# A nanobody against a thioredoxin-like fold protein

## The starting interface

The starting design is a nanobody (VHH) that sits across a strand and a neighbouring helix of its target, a thioredoxin-like fold domain-containing protein from Alphaproteobacteria. Nothing here is measured in a lab: the structures are predicted, and each outcome reflects the model's scoring of the interface.

Target sequence: MINVKIYCMKTHREYENVYMVIDDVLKRSRLEYRIERVTEPEELYRRRILFQPHIVINNRVVFARRCPLREEAEEILRKMKLIK

Starting nanobody: QVQLVESGGGSVQAGGSLRLSCAASGNISDFNMVGWFRQAPGKEREGVAALTVFNGGTYYADSVKGRFTVSLDNAKNTVYLQMNSLKPEDTALYYCAASLILTSSGRLYEGDVKYWGQGTQVTVSA

Predicted structure:
């Protein structure tokens, strides 16, 4: 099971860009996954998230500040052994 | 902050059709998944149909596959459930649901629902 949290209060368009990159890479895996959008200001403050979007996969912060490129997401997920 | 309001419930004879509507007060495209649950008297609430907002993917409970269709009209900010070939066992209170969580299976789980509607009654007589 792969758990993804995308912390993004910004525009729907910016969240959609991040979501589409992550979903496209993960759907090629054989693992089940969940993607959650976290928008609550209290939650972002509690976790000290200063820059968005902020992406957490299986409790590890994997990318922050901007939408990852597809190749960047593939590299990170491969290093985590979540995709081939 | 988002309100979901169902309509279109009622009584129908077995073999009939009904179309449920769920109007959202907020922007429904802000959610990852939307869908429908139902609760028959004396039973647990169960997921019926779900739609993944960004790609239109659908998921259906085995008991309704081929008979029910979930759809989304973004311009009207409204989710629909078309119910055909209705059976007495489809009698239930039907709830609209929305979630900020997407699952790889396309299934919408009760525990992931952020906003619920009030429910609309569907009664199917033999």
């Amino acid at each position: 099971m792969i758990n993804v949290k995308i912390y993004c209060m910004k525009t729907h368009r910016e969240y959609e860009n991040v979501y589409m990159v992550i979903d496209d890479v993960l759907k090629r895996s054989r693992l089940e996954y969940r993607i959650e959008r976290v928008t609550e200001p209290e939650e972002l403050y509690r976790r000290r998230i200063l820059f968005q979007p902020h992406i957490v996969i299986n409790n590890r912060v994997v990318f922050a500040r901007r939408c990852p490129l597809r190749e960047e997401a593939e590299e990170i997920l491969r290093k985590m052994k979540l995709i081939k | 902050q988002v309100q979901l309001v169902e309509s279109g419930g009622g009584s129908v004879q077995a073999g009939g059709s009904l179309r449920l509507s769920c109007a959202a007060s907020g922007n429904i495209s802000d959610f990852n998944m939307v869908g429908w649950f139902r609760q028959a008297p004396g039973k647990e609430r169960e997921g019926v149909a779900a739609l993944t907002v960004f790609n239109g993917g659908t998921y259906y409970a085995d008991s309704v596959k081929g008979r029910f269709t979930v759809s989304l009209d973004n311009a009207k900010n409204t989710v629909y459930l078309q119910m055909n070939s209705l059976k007495p066992e489809d009698t239930a209170l039907y709830y609209c649901a929305a979630s900020l969580i997407l699952t790889s299976s396309g299934r919408l789980y009760e525990g992931d629902v952020k906003y619920w509607g009030q429910g609309t009654q569907v009664t199917v007589s033999a």

Numbering is sequential along each chain and follows no antibody scheme.

CDR3 pairs with the target strand through backbone hydrogen bonds, joining binder L100, L102 and S104 to target R37, I35 and Y33 respectively. Binder D112 and K114 add salt bridges to target R34 and E40. On the helix side, F54 of CDR2 rests against target H12, Y15, E16 and Y19, while N32 of CDR1 hydrogen bonds to target Y15 and the backbone of I35.

## The CDR3 strand and the CDR2 tip

L100G+L102F+T103E is far inferior to the starting design by the score. The model cannot place this nanobody reliably, so there are no new contacts to compare. Two of the replaced residues pair with the target backbone at R37 and I35. A flexible glycine or a bulky ring could disturb that pairing, but the effects cannot be separated.

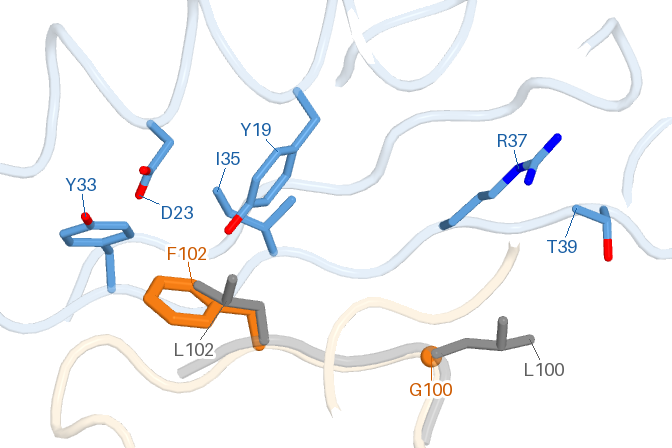
L100G and L102F near target Y19, I35 and R37, with old side chains in gray, new ones in orange and target residues in blue. Each close-up shows one of several predicted models, with close polar atoms joined by dashes; the description keeps to bonds found in a majority of the models.

F54H+I101V increases predicted affinity over the starting design. Binder H54 trades the phenylalanine's contacts with target H12, Y15 and E16 for M20 and D23, keeping Y19 and hydrogen bonding to D23. Binder V101 touches target E36 but not R34, and binder N32 gains packing on target Y19. The new hydrogen bond may help, though neither substitution is tested alone. Both carry forward in the best design so far.

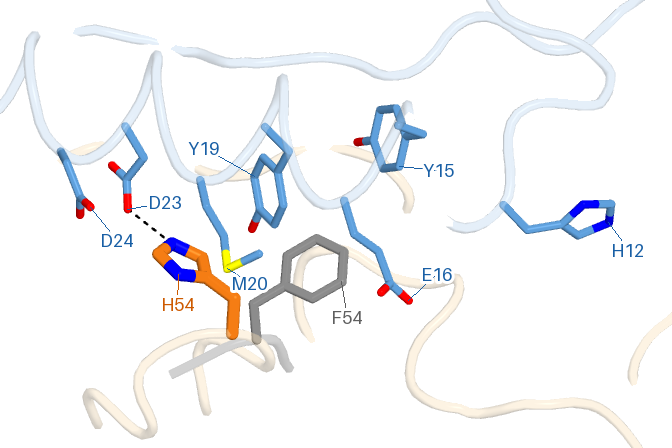
F54H among target H12, Y15, E16, Y19, M20 and D23.

D30E+L102Y is predicted to weaken binding relative to that design. Binder Y102 keeps the leucine's contacts with target Y19, Y33 and I35 but loses D23. Binder H54 also leaves target D23, bonding to Y19 instead, while position 30 only grazes the target before and after. The larger ring at 102 may be displacing its neighbours.

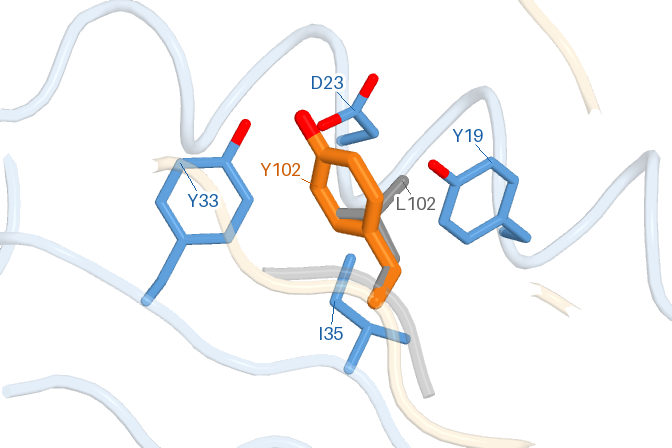
L102Y beside target Y19, D23, Y33 and I35.

With S104Y alone, predicted affinity decreases. The tyrosine retains the backbone pairing with target Y33 and gains a hydrogen bond to target E32. However, the serine's additional bond to the Y33 backbone disappears, as does the packing of binder L102 on that residue. A short hydroxyl side chain seems better suited to this end of the strand.

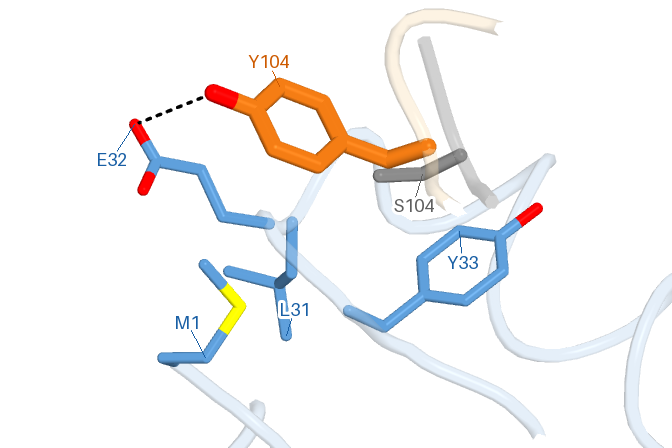
S104Y next to target L31, E32 and Y33.

L102A is superior by the score and joins F54H+I101V in the best design so far. Alanine keeps the backbone bond to target I35 and the contact with Y19, giving up the leucine's packing on D23, Y33 and I35. Elsewhere, binder D30 gains a salt bridge and a backbone hydrogen bond with target R37, and binder H54 moves from target D23 to Y15. A smaller residue at 102 plausibly lets the surrounding loops settle more favorably.

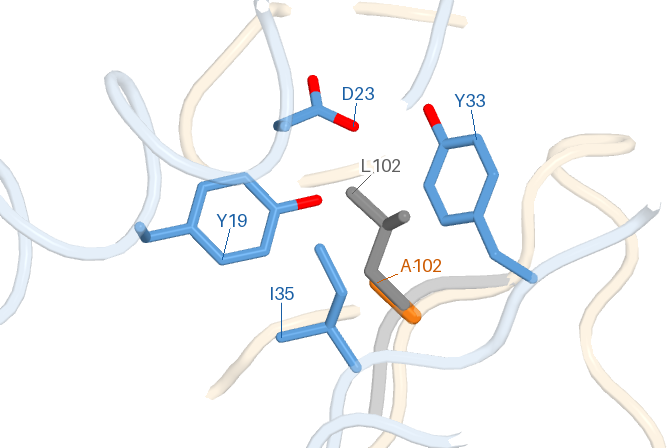
L102A facing target Y19, D23, Y33 and I35.

## Around target R34, E36 and R37

N32D+A102I sharply decreases predicted affinity. Binder D32 forms a salt bridge with target R37 in place of the asparagine's hydrogen bonds to Y15 and the I35 backbone. Binder D30 loses its own bridge to target R37, and binder N55 loses a hydrogen bond to target D23. Binder I102 makes the same contacts as alanine, so the visible disruption centres on position 32, although added bulk may contribute.

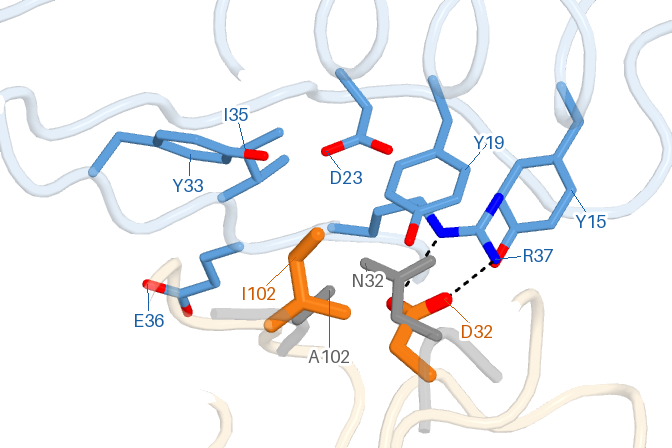
N32D and A102I with target Y15, Y19, I35 and R37.

L100N leaves predicted affinity about unchanged and is not kept. Asparagine preserves the backbone bond to target R37 and adds some packing against it. That a polar residue can stand in for leucine suggests that this position works mainly through its main chain.

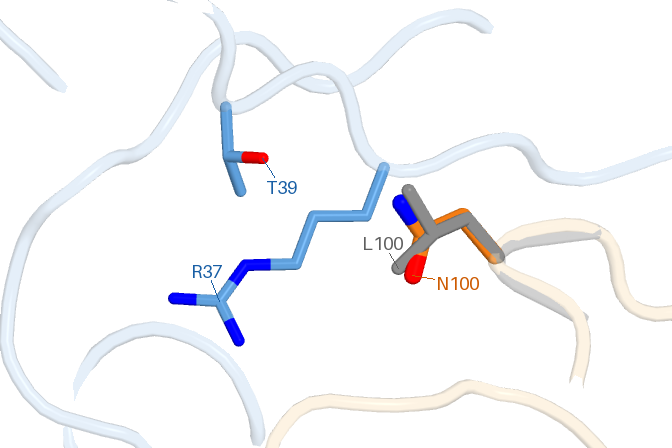
L100N alongside target R37 and T39.

N55S+V101P is predicted to weaken binding greatly. Beforehand, binder N55 touches target M20 and bonds to D23, and binder V101 lies against target R34 and E36. Afterwards, the model finds no dependable placement. Proline lacks an amide hydrogen and restricts the backbone, so it may distort the paired strand, while serine may be too short to reach target D23.

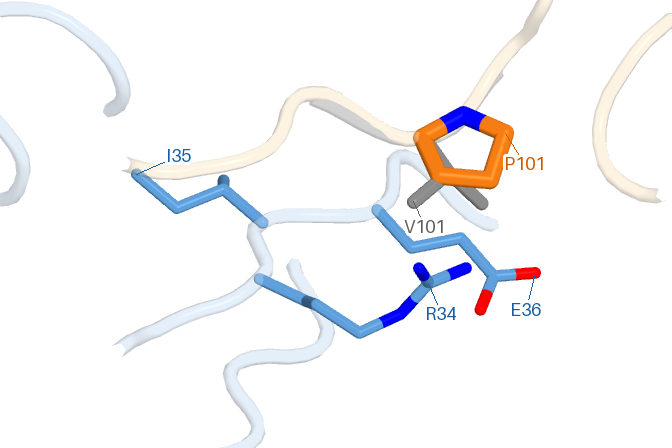
V101P by target R34, I35 and E36.

N55D+V101S+T103N is inferior by the score to the best design so far. Binder D55 gains a salt bridge with target K27 but puts a negative charge beside target D23, formerly a hydrogen bond partner. Binder S101 exchanges packing on target R34 and E36 for a hydrogen bond to R34, which binder N103 now also touches. The new contacts may not make up for the repulsion and lost packing.

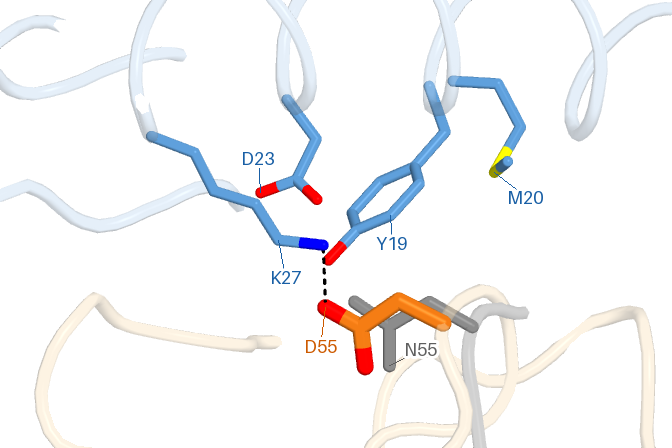
N55D near target M20, D23 and K27.

For H54Y+V101E+K114S, predicted affinity decreases steeply. Binder Y54 touches the same helix residues as histidine. Binder E101 forms a salt bridge with target R34 but also lies against the like-charged E36, and binder S114 loses the lysine's bridge to target E40. The two charge changes offer a plausible explanation, without excluding a cost from the tyrosine.

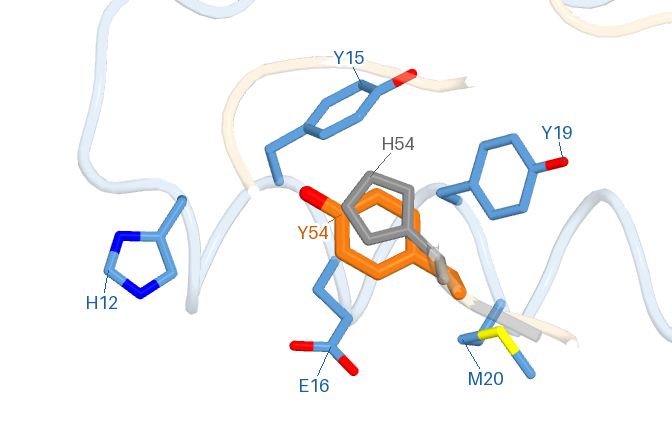
H54Y against target Y15, E16 and Y19.

V101I is about level with the best design so far by the score, so valine stays. Both side chains pack on target R34 and E36. Both are also nonpolar and branched at the beta carbon, a shape that favors strands and may explain why they are interchangeable here.

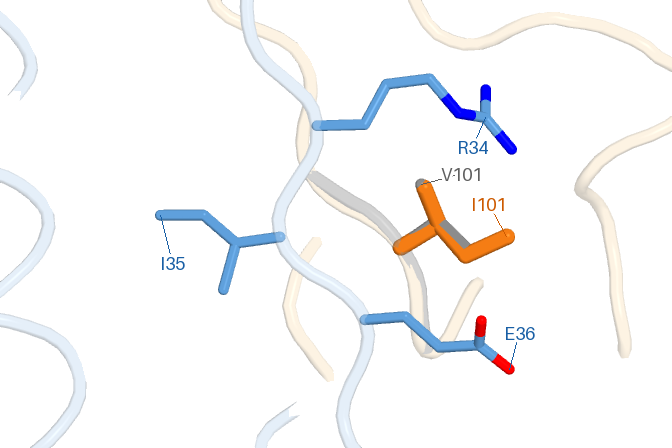
V101I across from target R34, I35 and E36.

H54Y+V101Y+A102Q is far inferior by the score. The two tyrosines keep their predecessors' packing partners, and binder Q102 adds hydrogen bonds to target Y19 and D23. Meanwhile, binder S29 replaces D30 in a backbone bond to target R37, and binder N32 comes away from target Y19. The contacts do not readily explain so large a drop, though three enlarged side chains may crowd the interface.

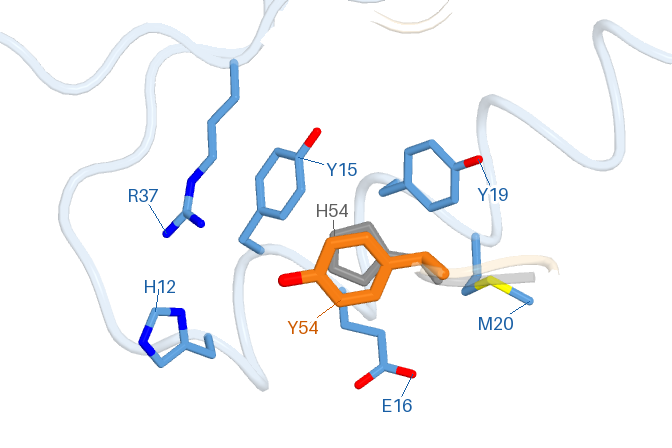
H54Y with target Y15, E16, Y19 and M20.

L100K+V101D is predicted to weaken binding substantially. Binder K100 retains the backbone bond to target R37 and adds a hydrogen bond to T39, while binder D30 loses its backbone bond to target R37. Binder D101, like the earlier glutamate, bridges to target R34 at the price of approaching E36. With opposite charges side by side on the target, an acid at 101 appears unable to meet one without the other.

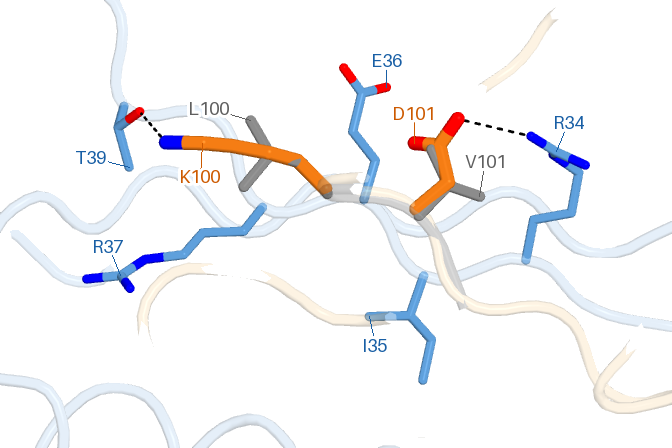
L100K and V101D along target R34, E36, R37 and T39.

## The helix face and its junction with the strand

H54F+L100N+V101I increases predicted affinity and becomes the best design so far, with A102 retained. The contacts do not show why: binder F54 still packs on target Y15, E16 and Y19, and positions 100 and 101 keep their strand partners. Since L100N and V101I are each neutral alone, phenylalanine is a likely contributor, perhaps fitting the target tyrosines better, but a joint effect remains possible. The earlier gain with F54H+I101V arises with leucine at 102, so the preferred ring may depend on its neighbours.

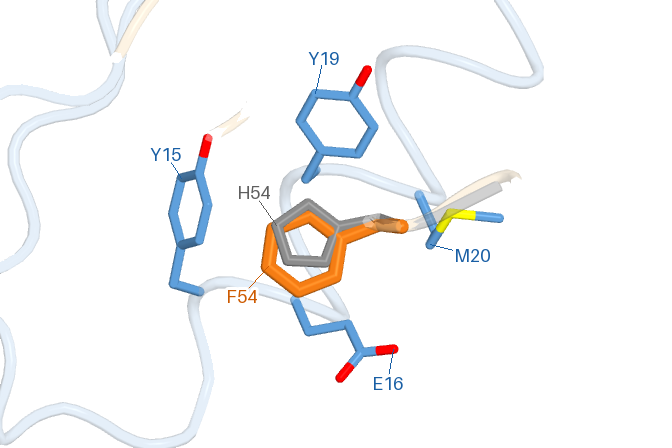
H54F beside target Y15, E16, Y19 and M20.

On this new background, N32D alone greatly decreases predicted affinity. Aspartate still bonds to and packs on target Y15, but loses the contact with Y19 and the hydrogen bond to the I35 backbone. Binder N55 also loses its hold on target M20 and D23. An amide can donate a hydrogen bond to a backbone carbonyl and a carboxylate cannot, which probably matters both here and in N32D+A102I.

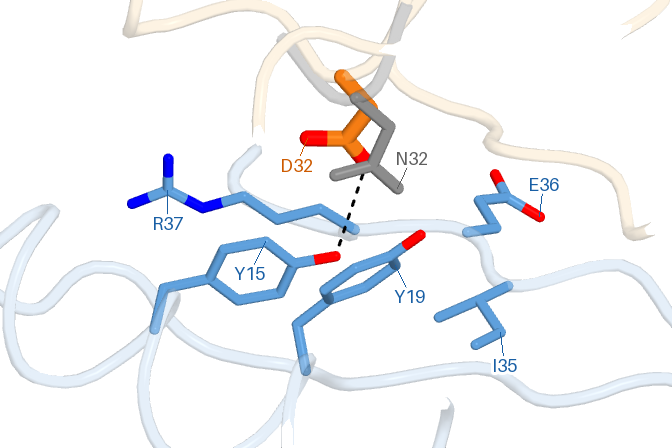
N32D among target Y15, Y19, I35 and R37.

N55D+N100Y+I101L is markedly inferior by the score. Binder D55 again trades the bond to target D23 for a like-charge encounter and a salt bridge with target K27. Binder Y100 and L101 keep the existing strand contacts, and binder N27 gains a hydrogen bond to target H12. Repulsion fits both designs containing N55D, although neither isolates it.

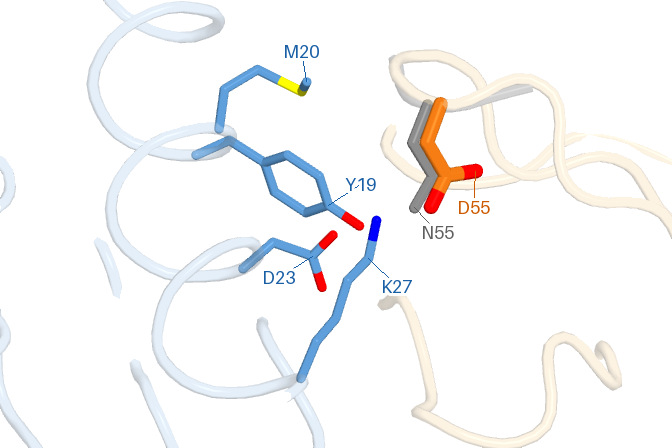
N55D facing target Y19, M20, D23 and K27.

## The whole interface

The best design overall is the one produced by H54F+L100N+V101I, and it is far superior to the start by the score. Positions 54 and 101 are back to their original residues, so the net change is just L100N+L102A.

Final nanobody: QVQLVESGGGSVQAGGSLRLSCAASGNISDFNMVGWFRQAPGKEREGVAALTVFNGGTYYADSVKGRFTVSLDNAKNTVYLQMNSLKPEDTALYYCAASNIATSSGRLYEGDVKYWGQGTQVTVSA

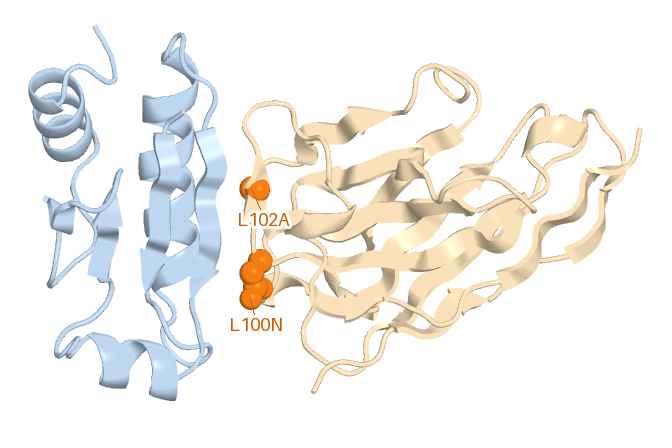
The final complex, with the target in pale blue, the binder in pale orange and the side chains of L100N and L102A as orange spheres.

The predictions favor a binder whose CDR3 backbone pairs with target R37, I35 and Y33 through positions 100, 102 and 104. Position 100 accepts leucine or asparagine, 102 does best with a small alanine against target Y19, and 104 prefers serine to tyrosine. Between them, position 101 suits valine or isoleucine lying across target R34 and E36.

Toward the helix, the favored arrangement has binder N32 linking target Y15 to the I35 backbone, binder F54 on target Y15, E16 and Y19, and a neutral binder N55 bonding to target D23. Salt bridges surround this core in the confidently modelled final interface: binder D30 with target K10 and R37, binder D112 with target R34, and binder K114 with target E40.

The clearest substitution to avoid is N32D. On weaker evidence from combined substitutions, the predictions also disfavor acids at binder positions 55 and 101, bulky residues at 102, tyrosine at 54, glycine or proline in the paired strand, and removal of K114. An added salt bridge does not by itself raise predicted affinity, particularly when it brings like charges together or displaces a hydrogen bond to the target backbone.